# A nanobody against a gammaproteobacterial DNA-binding domain-containing protein

The target is a DNA-binding domain-containing protein from Gammaproteobacteria.

Target sequence: MGELKKLQKAFTEHLRNPDHVPVPAGLDERRMSVYSELIFNNVSSLLSDFFPVIKSIVSDDAWQSIVRNFFVSHESQTPYFMALSGEFVEYLAQAQLSADLPDYLTELAHYEWVELALFTMDEAQPDELAGDIGHLQLSLSPLAQPLVYNYPVHQISPDFQPTAPGDTPTYLLVCRIPDESVRFFELQPLAFHLLNDMHQTSGLVPADWLQEKADEFEVQEKDEFVRNGLALIQSFNQYRVFTDN

Starting nanobody, numbered sequentially along the chain: EVQLVESGGGVVQPGGSLRLSCAASGFTSRVLMMYWYRQAAGIERELIAYIFIGGETKYVDSVKGRFTISRDNSENTMYLQMNSLRAEDTGLYYCARKDISRNRFTNSRIFSTHWGQGTLVTVSS

The two are predicted to dock like this:
Amino acid sequence: MGELKKLQKAFTEHLRNPDHVPVPAGLDERRMSVYSELIFNNVSSLLSDFFPVIKSIVSDDAWQSIVRNFFVSHESQTPYFMALSGEFVEYLAQAQLSADLPDYLTELAHYEWVELALFTMDEAQPDELAGDIGHLQLSLSPLAQPLVYNYPVHQISPDFQPTAPGDTPTYLLVCRIPDESVRFFELQPLAFHLLNDMHQTSGLVPADWLQEKADEFEVQEKDEFVRNGLALIQSFNQYRVFTDN
Amino acid sequence: EVQLVESGGGVVQPGGSLRLSCAASGFTSRVLMMYWYRQAAGIERELIAYIFIGGETKYVDSVKGRFTISRDNSENTMYLQMNSLRAEDTGLYYCARKDISRNRFTNSRIFSTHWGQGTLVTVSS
């Protein structure tokens, strides 16, 4: 590592943790304290805009502590502030958070992050598939993701803060649709598993998958089961969430 | 109400330079990212560069080292400095921005995307 890069690293390490990392030799400690707080305030402001539901639920003091601990302990893998939001979610998932913080906090952070991530993702919207798509080999668009949470994160607000997970998981599909908006759709368990398997295998034929599950689960009305599943898959085509292989 | 207006396009010889501007007006939302796209005849519009609210920049390989995106912090104006221009850089250049704001009544997050009309760049010998 060159001398300049060593100095840049020492400077950055001090700014991230001024109380415990000394000012590099030859730098004014008073001016460095001002720079450190300006950088922290910018990070806190950006995260407040990225995670407004969390910001509205936790106290101001709790927010400042969470962001400060993230800022101090985090070694960024990239200098880009957009990547900061994903790094914050990863931090919350791995950190020992105060027992006073809600148990749903990490899931809510992921829910808020995924909307921002899809909105800003550099991917082209796929074309809508023509006709009956249930017998095509389908993959999910990069702009569509099946999600599962233990908490009903899509309902959480200052006025609704669950103290325990729901009786059943919350299944969602998140996608960016042609008008550039990001939408969340609540899914029944079967729909989630179909879309999740499609996502994980890089494609499947919905009719074949549904028939296999109808047989595996010994469903009473197999034709109706398959027909209903295919109708659901067809209904998502309008949001351009599928590509054919 | 809200507008993005590109300027600075024109005709230039290969190896020449141009500086494009994108002036934003009427916005009350916070900008997340600003983009330059280009569209050559018969080709889909392609992203070429972007700048994030914190100043970070990214470029596609075909323009790296030749193009520089920047922003005037005192004005809502983005620039694209284009050097060492080539014939394949010919096209209609668009700016775009993606913004975040809050619904005043529900305090929920609103995302929006805005496009300019484009400015024509022609590189010919």

All structures and changes in binding described here are predicted by computation, not measured.

## Round 1: I53E and K98V

With I53E and K98V, predicted binding falls far below that of the starting design, which remains the reference. In that design, binder I53 in CDR2 rests against target L46. Binder K98 in CDR3 lies against target F119, hydrogen-bonds to its backbone and forms a salt bridge with E180, despite the like charge of R176 nearby.

The variant cannot be placed reliably on the target. Valine lacks lysine's polar tip, and glutamate brings charge to a hydrophobic contact, so either mutation could be responsible.

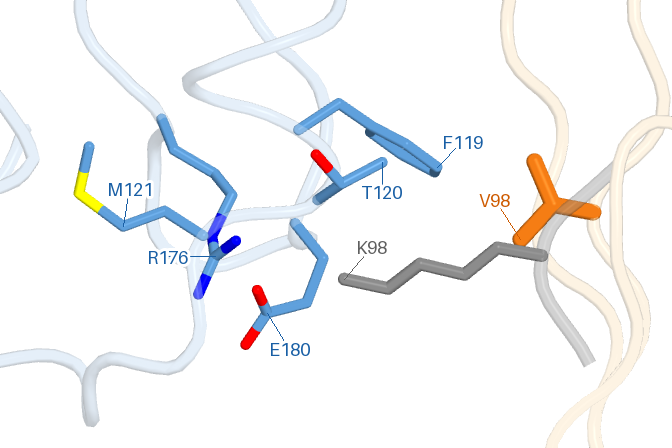
K98V beside target F119, R176 and E180, with the old side chain gray, the new one orange and target residues blue. Only one of the repeated predictions is pictured each time, with dashes for its possible hydrogen bonds; only those that persist from model to model count as bonds in the text.

## Round 2: K58F and K98E

Combining K58F with K98E makes the modelled interaction much weaker. Binder K58 only grazes target Y80 in the reference, whereas K98 pairs with target E180. Reversing the charge at position 98 would turn that attraction into repulsion, although the variant's position is too uncertain to confirm this.

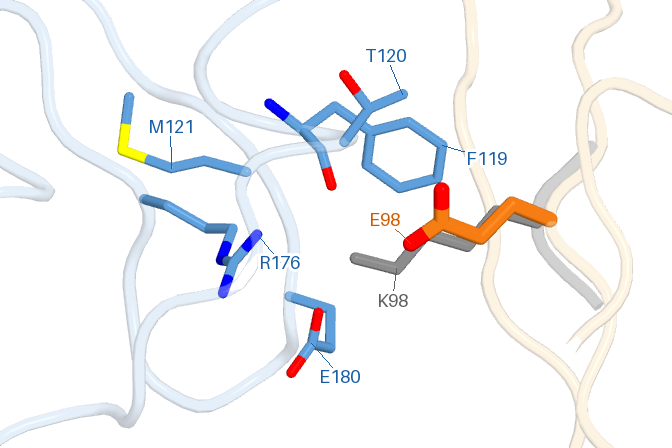
K98E, overlaid on the reference pose, near target F119, R176 and E180.

## Round 3: F111L and T113L

The CDR3 mutations F111L and T113L improve predicted binding, and both enter the reference. Binder L111 meets target E115, L116 and F119, as the phenylalanine does, and L113 takes over threonine's contact with target E180. Elsewhere, binder I100 settles against target D49.

Since the mutated residues keep their partners, the contacts do little to explain the gain. One or both leucines may simply fit the surface better.

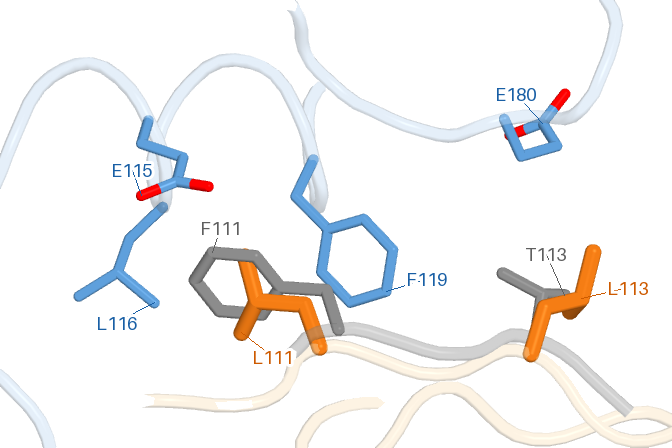
F111L and T113L with target E115, L116, F119 and E180.

## Round 4: R109Y

R109Y alone sends computed binding sharply down. Binder R109 hydrogen-bonds to the target backbone at F50 and E112, forms a salt bridge with E115 and leans on P52. With tyrosine, no dependable arrangement emerges. Arginine offers a positive charge and several hydrogen-bond donors in one flat group, a combination that a neutral phenol apparently cannot replace.

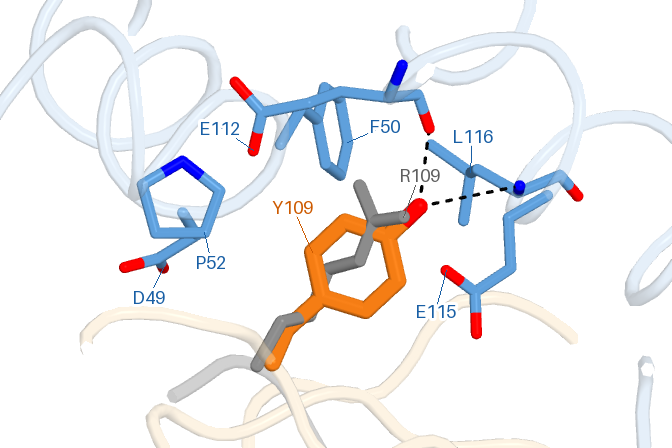
R109Y among target F50, P52, E112 and E115.

## Round 5: R30H and K98R

Predicted binding is greatly reduced by R30H and K98R. Binder R30 in CDR1 hydrogen-bonds to target S45, touches L46 and forms a salt bridge with D49. The shorter, mostly neutral histidine makes only a hydrogen bond to D49.

Binder R98 reproduces the lysine's contacts, which points toward position 30 as the cause. A cost from the bulkier cation beside target R176 remains possible.

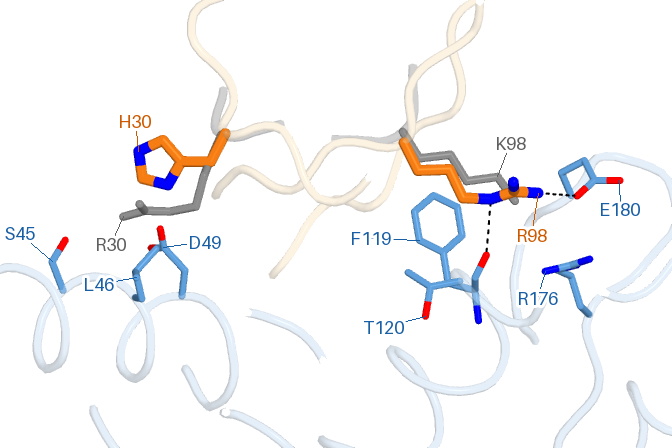
R30H and K98R with target S45, D49, F119, R176 and E180.

## Round 6: D99T and R102I

With D99T and R102I, the modelled interaction gets stronger, and this variant becomes the reference. Binder R102 hydrogen-bonds to the backbone of target S48, pairs with D49 and touches P52. Isoleucine gives up the polar bonds and lies against D49 and P52, while binder N107 gains contact with target S56. Position 99 only skims target F119 before and after.

Exposed polar bonds compete with water, so compact nonpolar packing may be worth more here. Removing the charge at position 99 could also contribute.

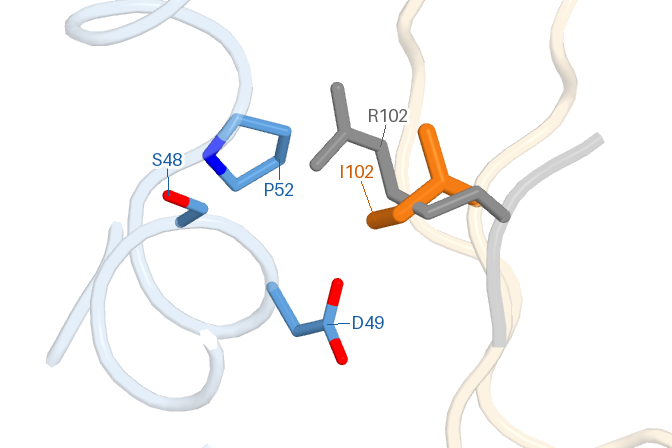
R102I beside target S48, D49 and P52.

## Round 7: I53L and K58H

Computed binding drops steeply with I53L and K58H. In the reference, binder I53 now sits against target F81, and K58 brushes target D122. The variant has no trustworthy placement. Isoleucine's branching may matter for fit, or lysine's charge may help near the aspartate, but this pair cannot separate the two.

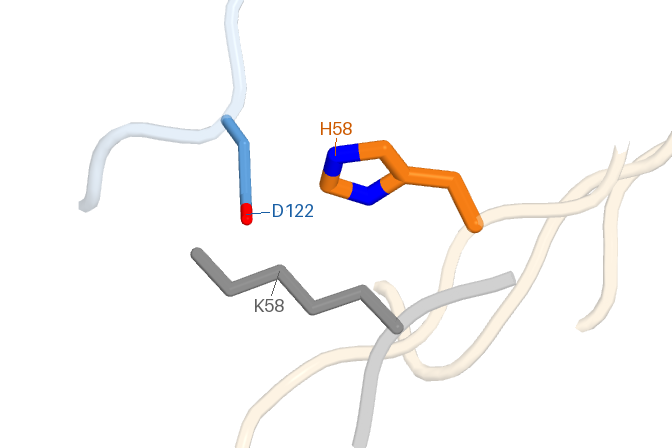
K58H near target D122.

## Round 8: N107F and L111F

N107F together with the reversion L111F reduces predicted binding. Binder F107 keeps the contact with target S56 and adds P158. F111 reaches target L116 as well as E115 and F119, the leucine's current partners, and binder R30 gains packing against target D49.

The added contacts do not explain the loss. It is consistent with a preference for leucine at position 111, though neither this round nor round 3 isolates that choice.

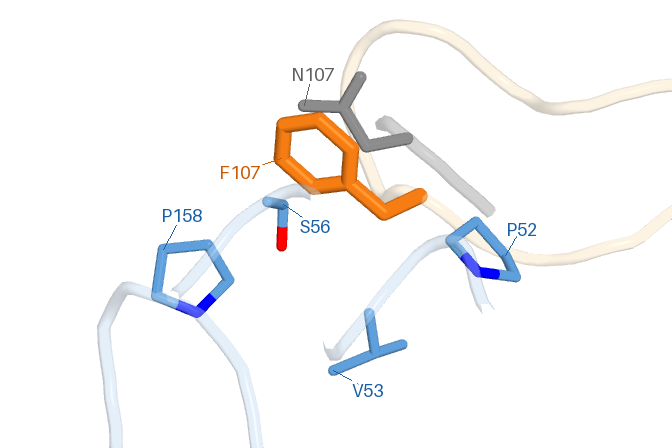
N107F with target P52, V53, S56 and P158.

## Round 9: K58Y and I100N

K58Y and I100N leave the modelled interaction far weaker. Both original residues make only glancing contacts, K58 with target D122 and I100 with target D49, F50 and L116, and the variant's contacts cannot be assigned. Polar asparagine may suit this partly hydrophobic patch poorly, but such light contacts hardly explain so large an effect.

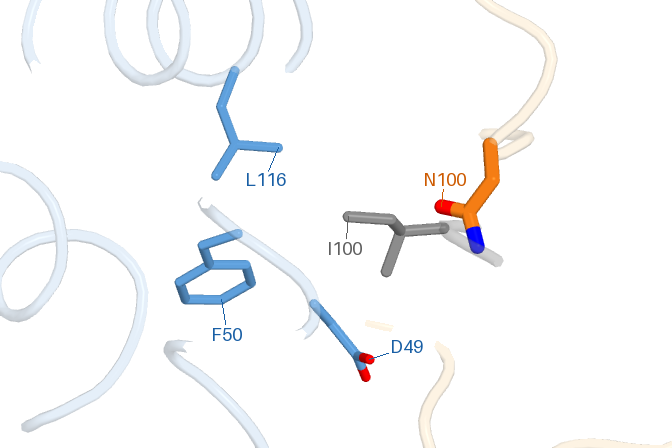
I100N, superimposed on the reference pose, near target D49, F50 and L116.

## Round 10: K98F and R109M

Predicted binding is severely reduced when K98F joins R109M. Neither new side chain can supply the original salt bridges, to target E180 and E115 respectively, or the hydrogen bonds to the target backbone. No reliable complex is predicted, which suggests that hydrophobic bulk cannot stand in for both polar anchors.

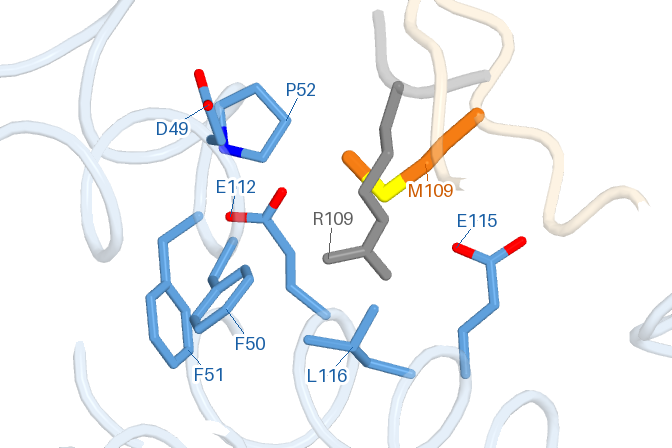
R109M, laid onto the reference pose, among target F50, P52, E112 and E115.

## Round 11: R30I and T99L

With R30I and T99L, computed binding goes down by a wide margin. Binder I30 still touches target D49 but loses arginine's salt bridge to it, along with the contacts to S45 and L46. Binder L99, like threonine, scarcely reaches target F119. As in round 5, losing the R30 network is the likelier cause.

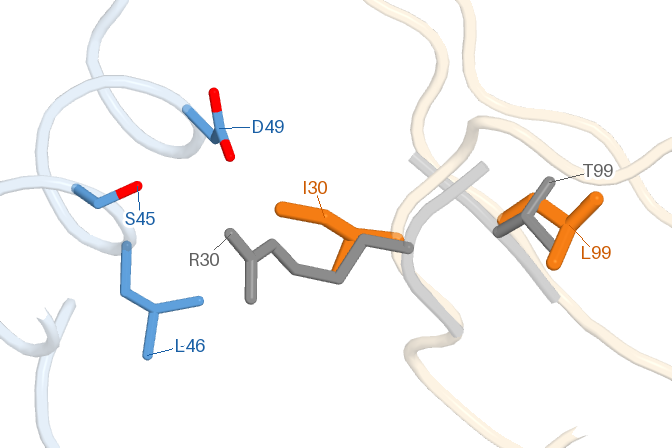
R30I and T99L, shown with target S45, L46 and D49.

## Round 12: F52I and L111I

The modelled interaction gets much weaker with F52I and L111I. Binder F52 has no consistent partner in the reference, while L111 rests on target E115 and F119. The variant's position is unresolved. Both mutations introduce branching next to the backbone, which might disturb loop shape or packing, but the contacts leave the cause open.

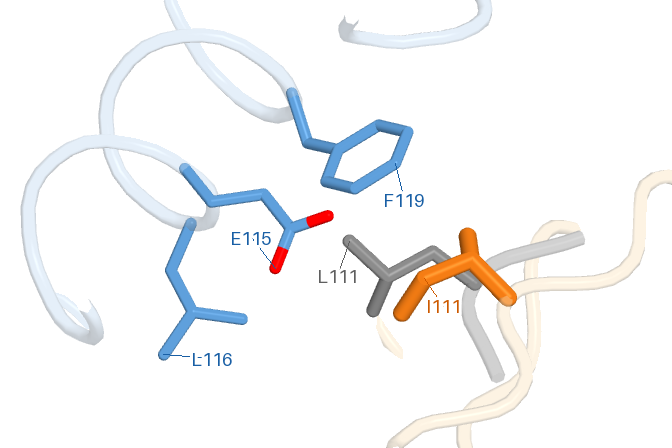
L111I beside target E115, L116 and F119.

## Round 13: K58L and K98L

K58L and K98L greatly reduce predicted binding. Binder L98 stays against target F119 but loses the backbone hydrogen bond and the salt bridge to E180. The nanobody shifts, and position 58 grazes target Y80 instead of D122.

Binder L32 leaves target F119 and T120, and binder R30 moves its packing from target L46 to D49. New contacts from binder E44 and F52, to target R240 and M82 respectively, do not compensate. The lysine's polar bonds at position 98 may therefore help set the binder's orientation.

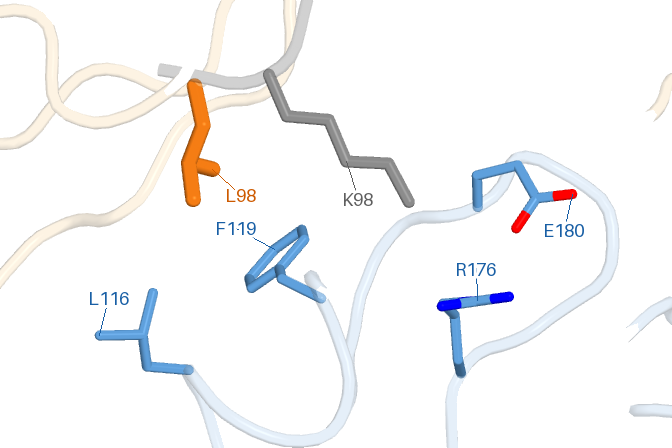
K98L with target L116, F119, R176 and E180.

## Round 14: N107W and R109F

Computed binding falls heavily with N107W and R109F. Phenylalanine cannot reproduce the polar bonds of binder R109, and tryptophan adds considerable bulk where N107 meets target S56. The new contacts are uncertain, but round 4 suggests that losing the arginine could be enough.

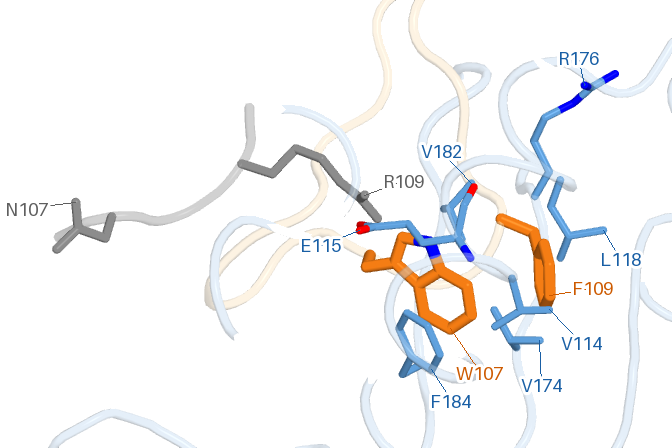
R109F and N107W, overlaid on the reference pose, with target V114, E115, L118, R176 and F184.

## Round 15: F52E

F52E on its own improves predicted binding and is carried forward. Where phenylalanine has no lasting contact, binder E52 lies against target Y80 and F81 and hydrogen-bonds to the backbone of F81 and M82. Binder L32 and I53 also gain contact with target M82.

Although this target segment has largely hydrophobic side chains, its backbone amides can donate hydrogen bonds. The carboxylate probably helps by accepting them.

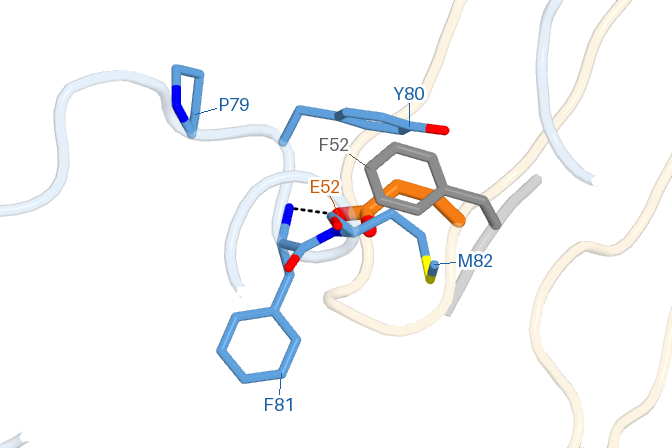
F52E beside target P79, Y80, F81 and M82.

## The final design

The best design carries F52E, D99T, R102I, F111L and T113L, and its modelled interaction is far stronger than that of the starting nanobody.

Final sequence: EVQLVESGGGVVQPGGSLRLSCAASGFTSRVLMMYWYRQAAGIERELIAYIEIGGETKYVDSVKGRFTISRDNSENTMYLQMNSLRAEDTGLYYCARKTISINRFTNSRILSLHWGQGTLVTVSS

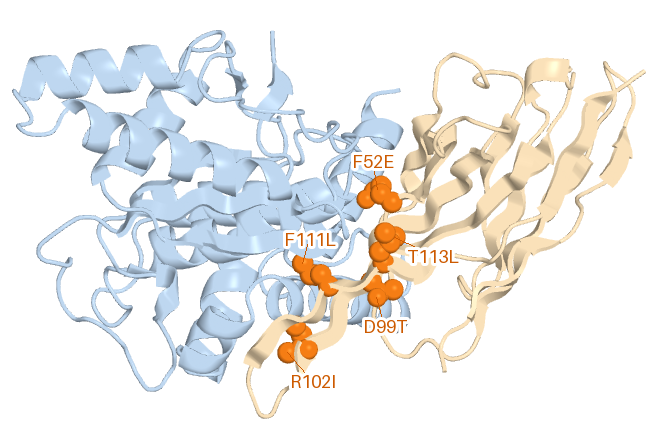
The final complex, with the target pale blue, the binder pale orange and side chains that differ from the start as orange spheres.

## What the target wants from a binder

The predictions favor long, positively charged side chains that combine a salt bridge with hydrogen bonding. Binder R109, paired with target E115, has the most direct support. R30 at target D49 and K98 at target E180 also appear to carry the interface, though their replacements all come with a second mutation.

Around these anchors, the models favor glutamate at binder position 52 to engage the backbone of target F81 and M82. Aliphatic residues supply packing: I53 against that same segment, I102 at target D49 and P52, L111 at target E115 and F119, and L113 at target E180. Binder K58, which pairs with target D122 in the final model, and I100 also seem worth keeping, again on evidence from paired mutations.

The predictions argue against trading the charged anchors for hydrophobic residues or adding aromatic bulk merely to enlarge the contact area. Even swaps between leucine and isoleucine cannot be assumed harmless.